# Mutational analysis of a minibinder against a nucleoside triphosphate pyrophosphatase

The target is a nucleoside triphosphate pyrophosphatase from Candidatus Gottesmanbacteria.

Target sequence: MIKVILASASLGRKKMLSYLNVPFNIISSTVEEEKIIGKDPLDTLTLRARLKAENVSDRLARAALTKGSVTSYLILSADSGAILDRQLIGKPKDRSDAVKILTQLSGCTHLFATAVYIIKIDINKSISKEVIQEGFAESLVTFRKLSRQDISSYLSLTDYTRYAGSYALVSAQDFITNIKGSTSNVIGLPLEIIIPIFKKYNFFKPKSTKSQ

Starting binder sequence: MPRGFREFEFPNILRSWPFLKDPENHRRYKEIERLADRIEDVIARPRTPESRAELARARRAAERFIDEVARTRPVLAAILRLYLEFLAFVFGL

In silico complex, binder last:
């Protein structure tokens, strides 16, 4: 039996993964993500997702070997960001930063990208490790022009430090005039990447039905 | 025992979102559920040229509805598309 681990503290990713009706546990990485910078925005997201997955997989493997456990894990990590003018825009540090970010996104189409990294480990006296997936999804999100009042009101009602680009899809519905591409990507866990892998491992157990 | 796509946890969890408790959002969510039920009904039938044509029409109707919603409510349309995408994946469309 393969145990699914979400290597993320993100409430949005937890919620999105729970939609699939597949049991999983959460183990957050200890990686200082903000200090990890790749060659460009997509490389940065990919590198962060990889290092988070590796951090959690290494910790799980060490714990299982110490206990002499025989187990298998599928470890899923992700990292998301808004990209505008080749700049990766992550979570705001504070309100001033959030104002700056939303002002930059105002009246523009930005790319929203999520990198996914999936590792399978099998522990039986030794460790077997396989990278199952390294990839990303991209969506285009268009904001209308935002007044200072629009931004101020939004930030007063939103837990903005939790979100790349200072916004969450649902709370920002008044700002968004167009979305092209995956919705689950903008939420932070692209199902078009996850579902095929979960299907390969026979994780989907629909309620009992006869459809033949 | 209950059957069908609506029995998956995903449709139930999505329906409970506070965003979909808004009456306008809820009405449109109920419409996508109805359109998805139609798709499921056609999938359950034997594969024939007629049922394949009907499936294509049912899928186009759902896509047209979502596109119409997207003209004024692009975020709601994105959520409705997620529902349809999950249904398509479950049934291998």
């Amino acid at each position: 039996m393969i145990k699914v681990i979400l290597a993320s503290a993100s409430l949005g990713r937890k919620k999105m993964l729970s939609y699939l009706n597949v049991p999983f546990n959460i183990i957050s990485s200890t990686v200082e993500e903000e200090k990890i910078i790749g060659k460009d925005p997509l490389d940065t997201l990919t590198l962060r997702a990889r290092l988070k997955a590796e951090n959690v997989s290494d910790r799980l493997a060490r714990a299982a070997l110490t206990k002499g456990s025989v187990t298998s894990y599928l470890i899923l990590s992700a990292d998301s960001g808004a990209i505008l003018d080749r700049q990766l825009i992550g979570k705001p540090k504070d309100r001033s930063d959030a104002v700056k970010i939303l002002t930059q996104l105002s009246g523009c189409t930005h790319l929203f990208a999520t990198a996914v990294y999936i590792i399978k480990i099998d522990i039986n006296k030794s460790i077997s490790k396989e990278v199952i997936q390294e990839g990303f999804a991209e969506s285009l999100v268009t904001f209308r022009k935002l007044s200072r009042q629009d931004i101020s009101s939004y930030l007063s009602l939103t837990d903005y430090t939790r979100y790349a680009g200072s916004y969450a899809l649902v709370s920002a519905q008044d700002f968004i005039t167009n979305i092209k591409g995956s919705t689950s990507n903008v939420i932070g866990l692209p199902l078009e990447i996850i579902i095929p892998i979960f299907k390969k491992y026979n994780f989907f157990k629909p309620k009992s039905t006869k459809s033949q | 025992m209950p059957r069908g796509f609506r029995e998956f946890e995903f449709p139930n969890i999505l329906r409970s979102w506070p965003f979909l408790k808004d009456p306008e959002n809820h009405r449109r969510y109920k419409e996508i559920e109805r359109l998805a039920d139609r798709i499921e009904d056609v999938i359950a039938r034997p594969r024939t040229p007629e049922s394949r044509a009907e499936l294509a029409r049912a899928r186009r109707a759902a896509e047209r509805f979502i596109d119409e919603v997207a003209r004024t409510r692009p975020v709601l349309a994105a959520i409705l598309r997620l529902y349809l995408e999950f249904l398509a994946f479950v049934f291998g469309l």

All structures and binding effects described here come from computation, not measurement.

## W17→F/P74→E

With W17→F/P74→E in the binder, predicted affinity falls sharply. In the starting design, W17 in helix 2 lies against target K15, Y19 and V170 and hydrogen-bonds to that tyrosine, while P74 in helix 5 rests on target T177. The candidate cannot be placed reliably on the target. Either the lost indole or the new charge could be responsible, and the starting design remains the template for further mutation.

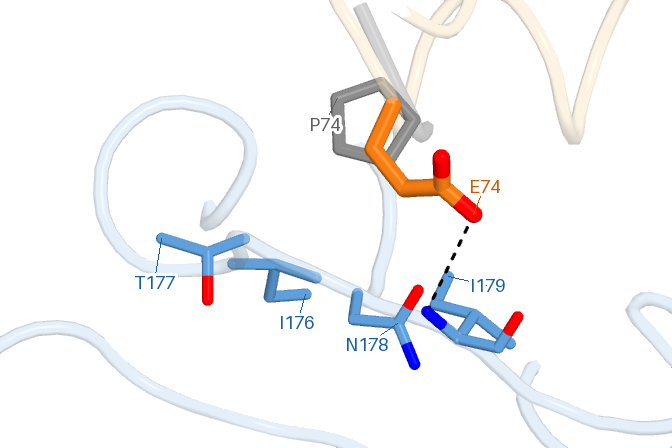
P74→E near target I176, T177, N178 and I179, with the old side chain gray, the new one orange and target residues blue. Here and below, any dashes link polar atoms that lie close in one sampled model; only those that persist from model to model count as bonds in the text.

## N12→Q/K30→E

For N12→Q/K30→E, the prediction is better binding. Neither binder position, in helices 1 and 3 respectively, has a steady target contact before or after, so contacts do not explain the gain. Both mutations enter the template.

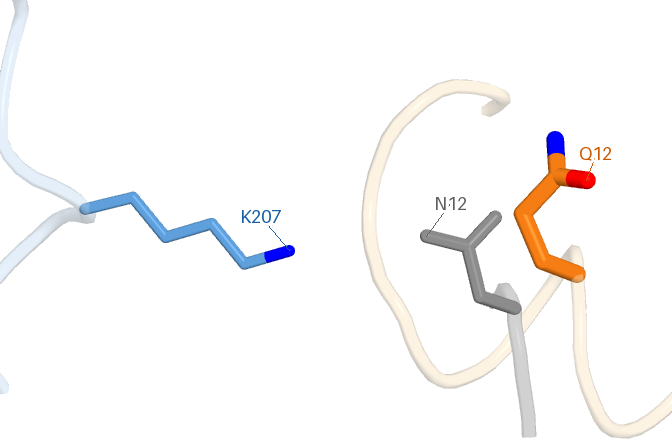
N12→Q, shown with target K207.

## I43→V/F89→W

Candidate I43→V/F89→W is predicted to bind more tightly than the template. Binder position 43 in helix 3 stays out of the interface. In helix 5, W89 meets the same target residues as the phenylalanine did: L20, I195 and F204. Its larger ring may cover this hydrophobic patch more fully, although its effect cannot be separated from that of V43. Both mutations are carried forward.

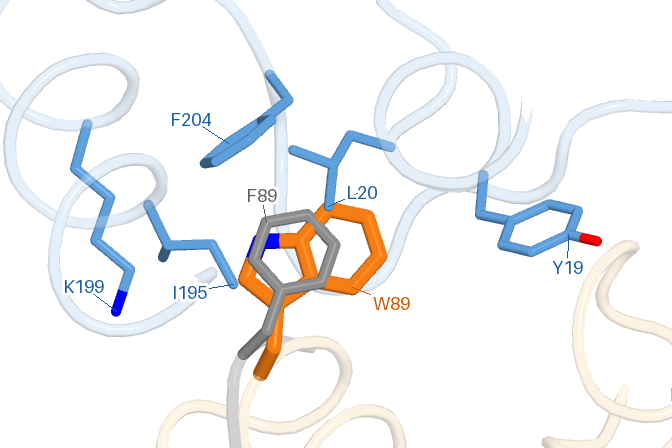
F89→W with target Y19, L20, I195, K199 and F204.

## F10→L/I79→L

In this model, F10→L/I79→L appears to weaken binding. Binder position 10 in helix 1 keeps its contact with target Y19, and position 79 in helix 5 goes from grazing target L169, V170 and T183 to packing against V170. However, binder F86 loses target L191, and binder W89 loses target L20. These conservative substitutions may therefore loosen packing farther along helix 5. Neither is kept.

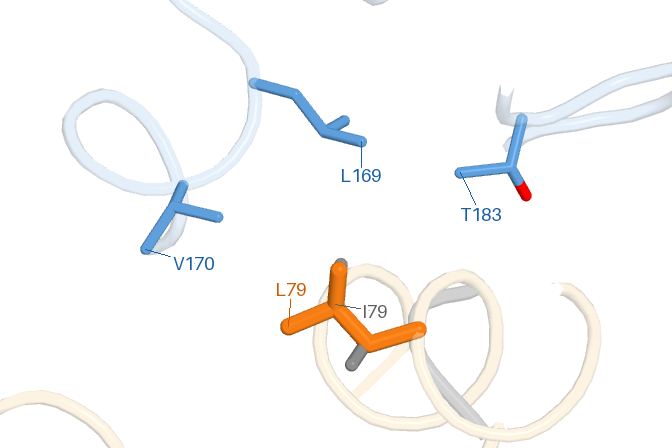
I79→L with target L169, V170 and T183.

## E9→L/A78→L

The modelled interaction suffers greatly with E9→L/A78→L. In the template, E9 in helix 1 only brushes target S18, whereas A78 in helix 5 sits against target T183 and forms a backbone hydrogen bond with it. So close an approach may leave no room for leucine, but the candidate has no dependable binding mode in which to check this. The template stands.

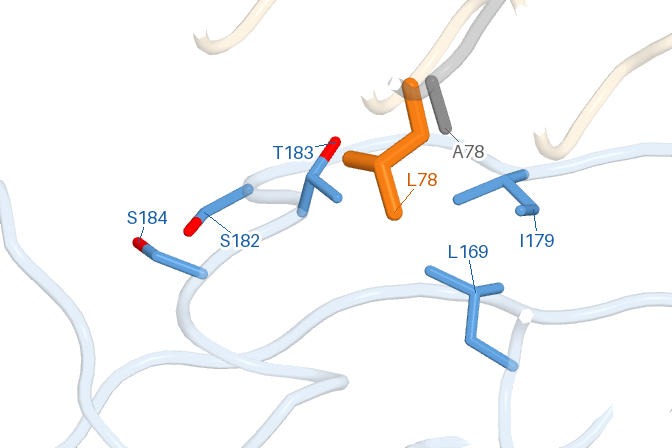
A78→L laid onto the template's pose, with target L169, I179, S182, T183 and S184.

## R57→E/A61→E

The predicted affinity of R57→E/A61→E comes out about even with that of the template. Both positions lie in binder helix 4 and lack steady target contacts before and after, which may explain why the added negative charge is tolerated. The mutations are not retained.

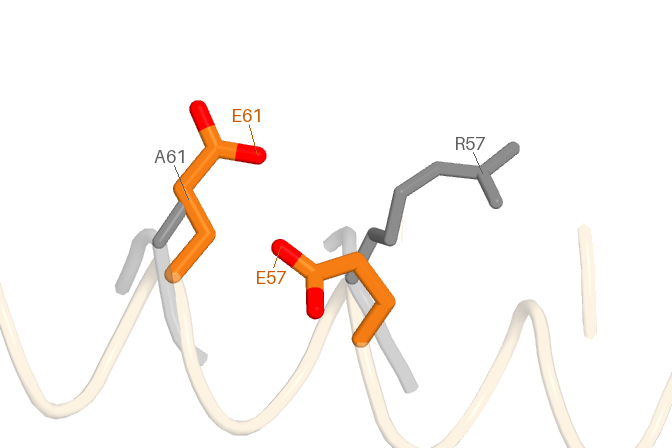
R57→E/A61→E, with no target residue close enough to draw.

## V75→Y/F91→W

Introducing V75→Y/F91→W lowers computed affinity steeply. Both positions are in helix 5, where the template's V75 nestles among target L169, Q173 and I176 and its F91 has no regular partner. The candidate yields no convincing complex. Tyrosine may be too large for the valine's site, though a cost from W91 cannot be excluded. The template is unchanged.

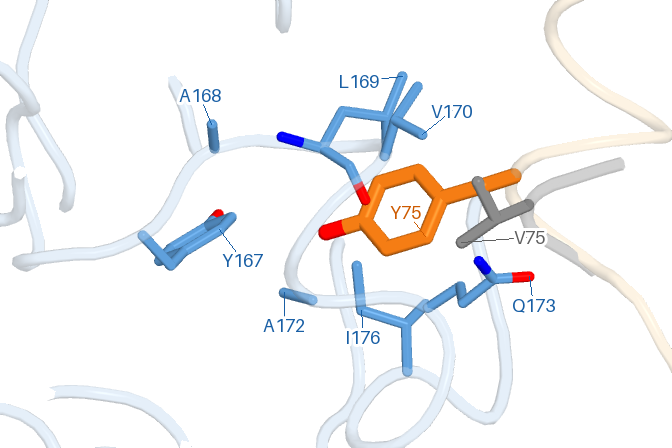
V75→Y laid onto the template's pose, with target residues including L169, V170, Q173 and I176.

## V75→I/F86→L

For V75→I/F86→L, much worse binding is expected. Two helix 5 contact sites change together: binder V75 against target L169, Q173 and I176, and binder F86 against target M16, Y19, L20 and L191. The candidate's placement is uncertain, so crowding by isoleucine and lost aromatic packing both remain possible causes. The pair is discarded.

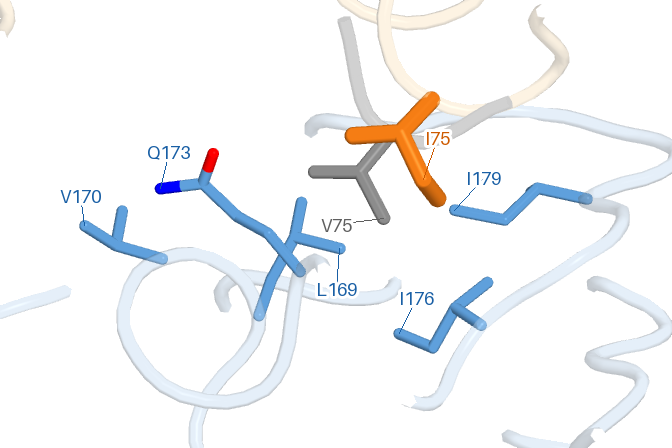
V75→I with target L169, V170, Q173, I176 and I179.

## P18→K/L55→F

Candidate P18→K/L55→F is modelled as a tighter binder than the template. P18 in helix 2 has no steady contact, but its replacement forms a salt bridge with target D174. Binder position 55 in helix 4 remains outside the interface.

The pose also shifts. Target Y19 exchanges binder F10 and I13 for F5 and E9, the latter adding a hydrogen bond, and binder F19 leaves target V170. The new charge pair and the reseated helix 1 plausibly contribute, although neither mutation is tested alone. Both join the template.

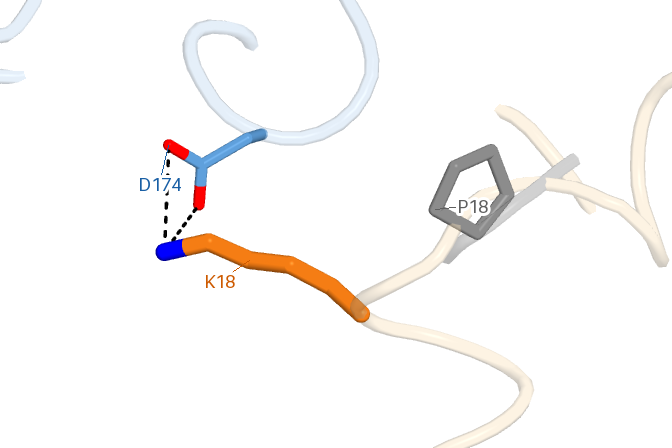
P18→K with target D174, the old binder laid onto the new pose.

## G4→V/I13→Y

In this model, G4→V/I13→Y leaves the binder far weaker. Binder loop position 4 makes fuller contact with target Y19. In helix 1, I13 packs against target V170 and Q173, whereas Y13 keeps only Q173 and hydrogen-bonds to it.

Binder F8 replaces F5 on target Y19, and the binder loses both the E9 hydrogen bond to that tyrosine and the K18 salt bridge to target D174. The local gains apparently fail to offset these losses, and the template is retained.

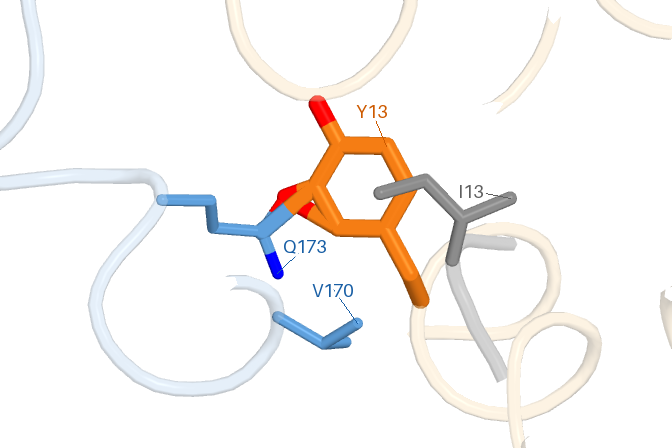
I13→Y with target V170 and Q173.

## G4→Y/K18→R

The predicted interaction suffers with G4→Y/K18→R. Binder Y4 loses the glycine's marginal contact with target Y19, and R18, although still positive, does not maintain the salt bridge to target D174. In the shifted pose, binder F8 takes over target Y19 from F5 and E9. Preserving charge thus does not guarantee the same pairing, at least alongside a bulkier loop. Neither mutation is adopted.

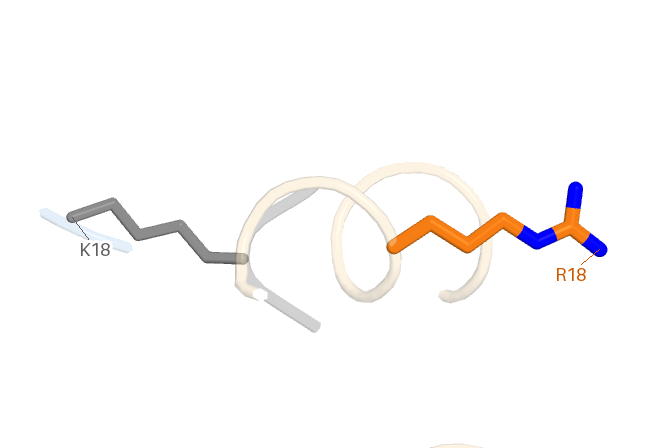
K18→R, with the old binder laid onto the new pose and no target residue near enough to draw.

## R3→K/F5→Q

The computed affinity of R3→K/F5→Q comes out far behind that of the template. Binder loop residue R3 skims target S18, Y19 and N21, and F5 in helix 1 lies against target Y19. Neither replacement holds a contact.

The binder shifts toward its earlier arrangement, with F10 and I13 on target Y19 and F19 on target V170, and its E9 hydrogen bond disappears. This suggests that the F5 ring helps hold helix 1 in its newer position. The template stays as it is.

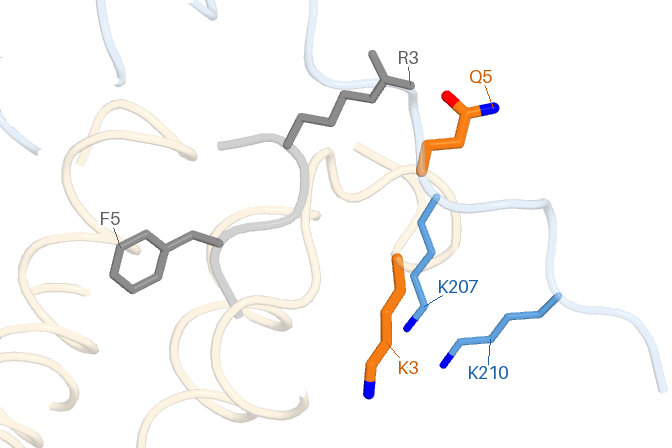
R3→K/F5→Q with target K207 and K210, the old binder laid onto the new pose.

## E7→G/V75→I

When E7→G/V75→I is introduced, predicted affinity drops markedly. In the template, E7 has no steady contact and V75 still sits among target L169, Q173 and I176. No reliable complex emerges for the candidate, which is set aside. A second large loss involving I75 suggests a tight size limit there, although glycine could also destabilize helix 1.

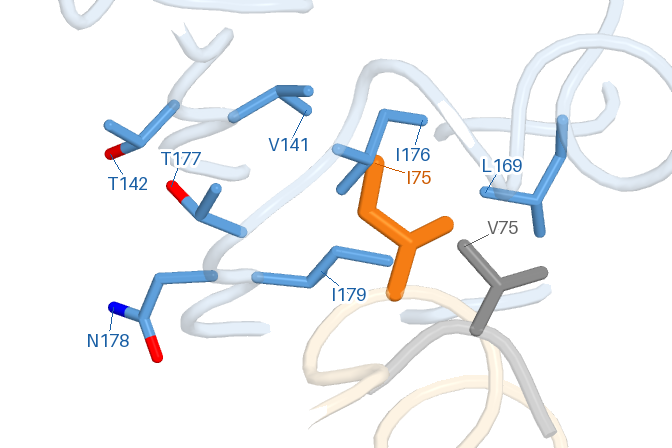
V75→I laid onto the template's pose, with target residues including L169, I176, T177 and I179.

## E9→I/L82→V

For E9→I/L82→V, the prediction is much poorer binding. Binder E9 forms a salt bridge with target K15 and both packs against and hydrogen-bonds to target Y19, while I9 does none of this. In helix 5, shortening L82 to valine preserves contact with target T183 and S184 but loses M16.

As the pose shifts, binder M1 and F8 gain contacts, but I13 leaves target V170 and Q173, and A78 loses its backbone hydrogen bond to target T183. Lost polar pairing and reduced hydrophobic reach may both matter. The candidate is dropped.

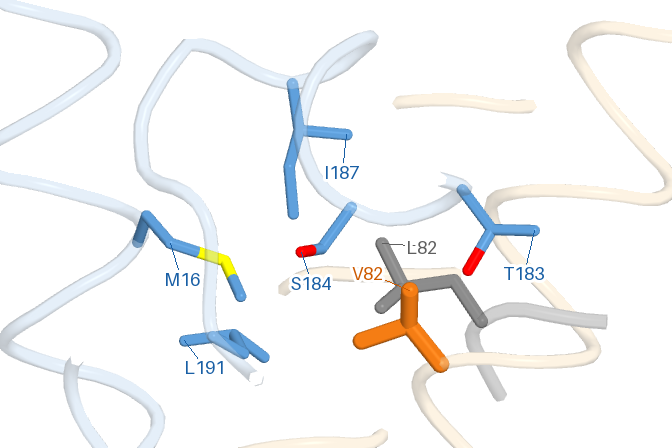
L82→V with target M16, T183, S184, I187 and L191.

## W17→K/F86→L

Candidate W17→K/F86→L is expected to bind more tightly than the template. Binder W17 no longer has a steady contact in this template, and K17 makes none. Binder F86 packs against target M16, Y19 and L191, whereas L86 only grazes target Y19, L20 and L191. Binder M1 gains a backbone hydrogen bond to target N21, but the contacts explain the improvement only weakly.

F86→L is therefore tolerated here. That casts further suspicion on V75→I in their earlier pairing, although the pose has since changed. Both mutations are kept.

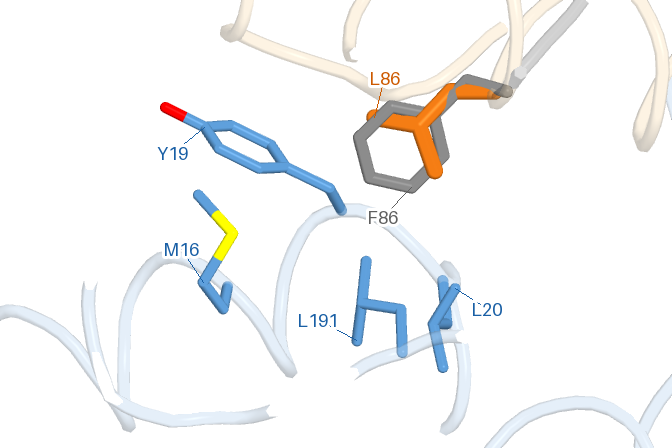
F86→L with target M16, Y19, L20 and L191.

## The final design and the target's preferences

The best design combines N12→Q/W17→K/P18→K/K30→E/I43→V/L55→F/F86→L/F89→W and is predicted to bind far better than the starting design, with a confidently modelled interface.

Final binder sequence: MPRGFREFEFPQILRSKKFLKDPENHRRYEEIERLADRIEDVVARPRTPESRAEFARARRAAERFIDEVARTRPVLAAILRLYLELLAWVFGL

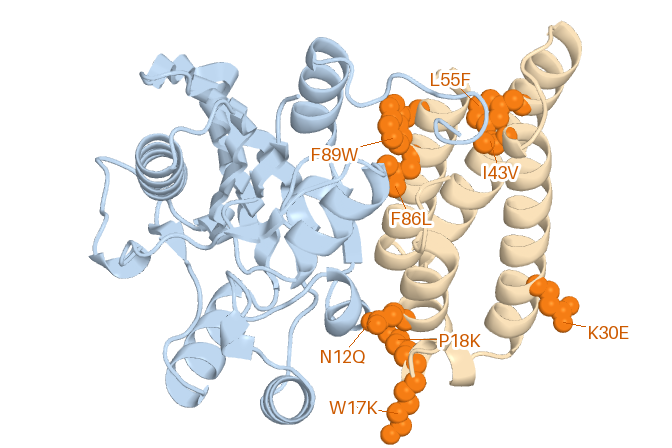
The final complex, with the target pale blue, the binder pale orange and side chains that differ from the start as orange spheres.

The predictions favor a closely fitted, hydrophobic face on binder helix 5. Compact residues suit its beginning: P74 against target T177 and N178, V75 among target L169, Q173 and I176, and A78 hydrogen-bonded through the backbone to target T183. Larger aliphatic residues follow, with I79 on target V170 and L82 reaching target M16. Near the end, a large aromatic, W89, covers target L20, I195 and F204. Binder position 86 need not be aromatic.

Outside that helix, the predictions favor aromatic F5 and hydrogen-bonding E9 around target Y19, aliphatic I13 against target V170 and Q173, and lysine at position 18 opposite target D174.

They disfavor extra bulk at binder positions 4, 13, 75 and 78, a shorter side chain at 82, and replacement of F5, E9 or K18. Because every candidate carries two mutations, these preferences for individual positions remain inferences.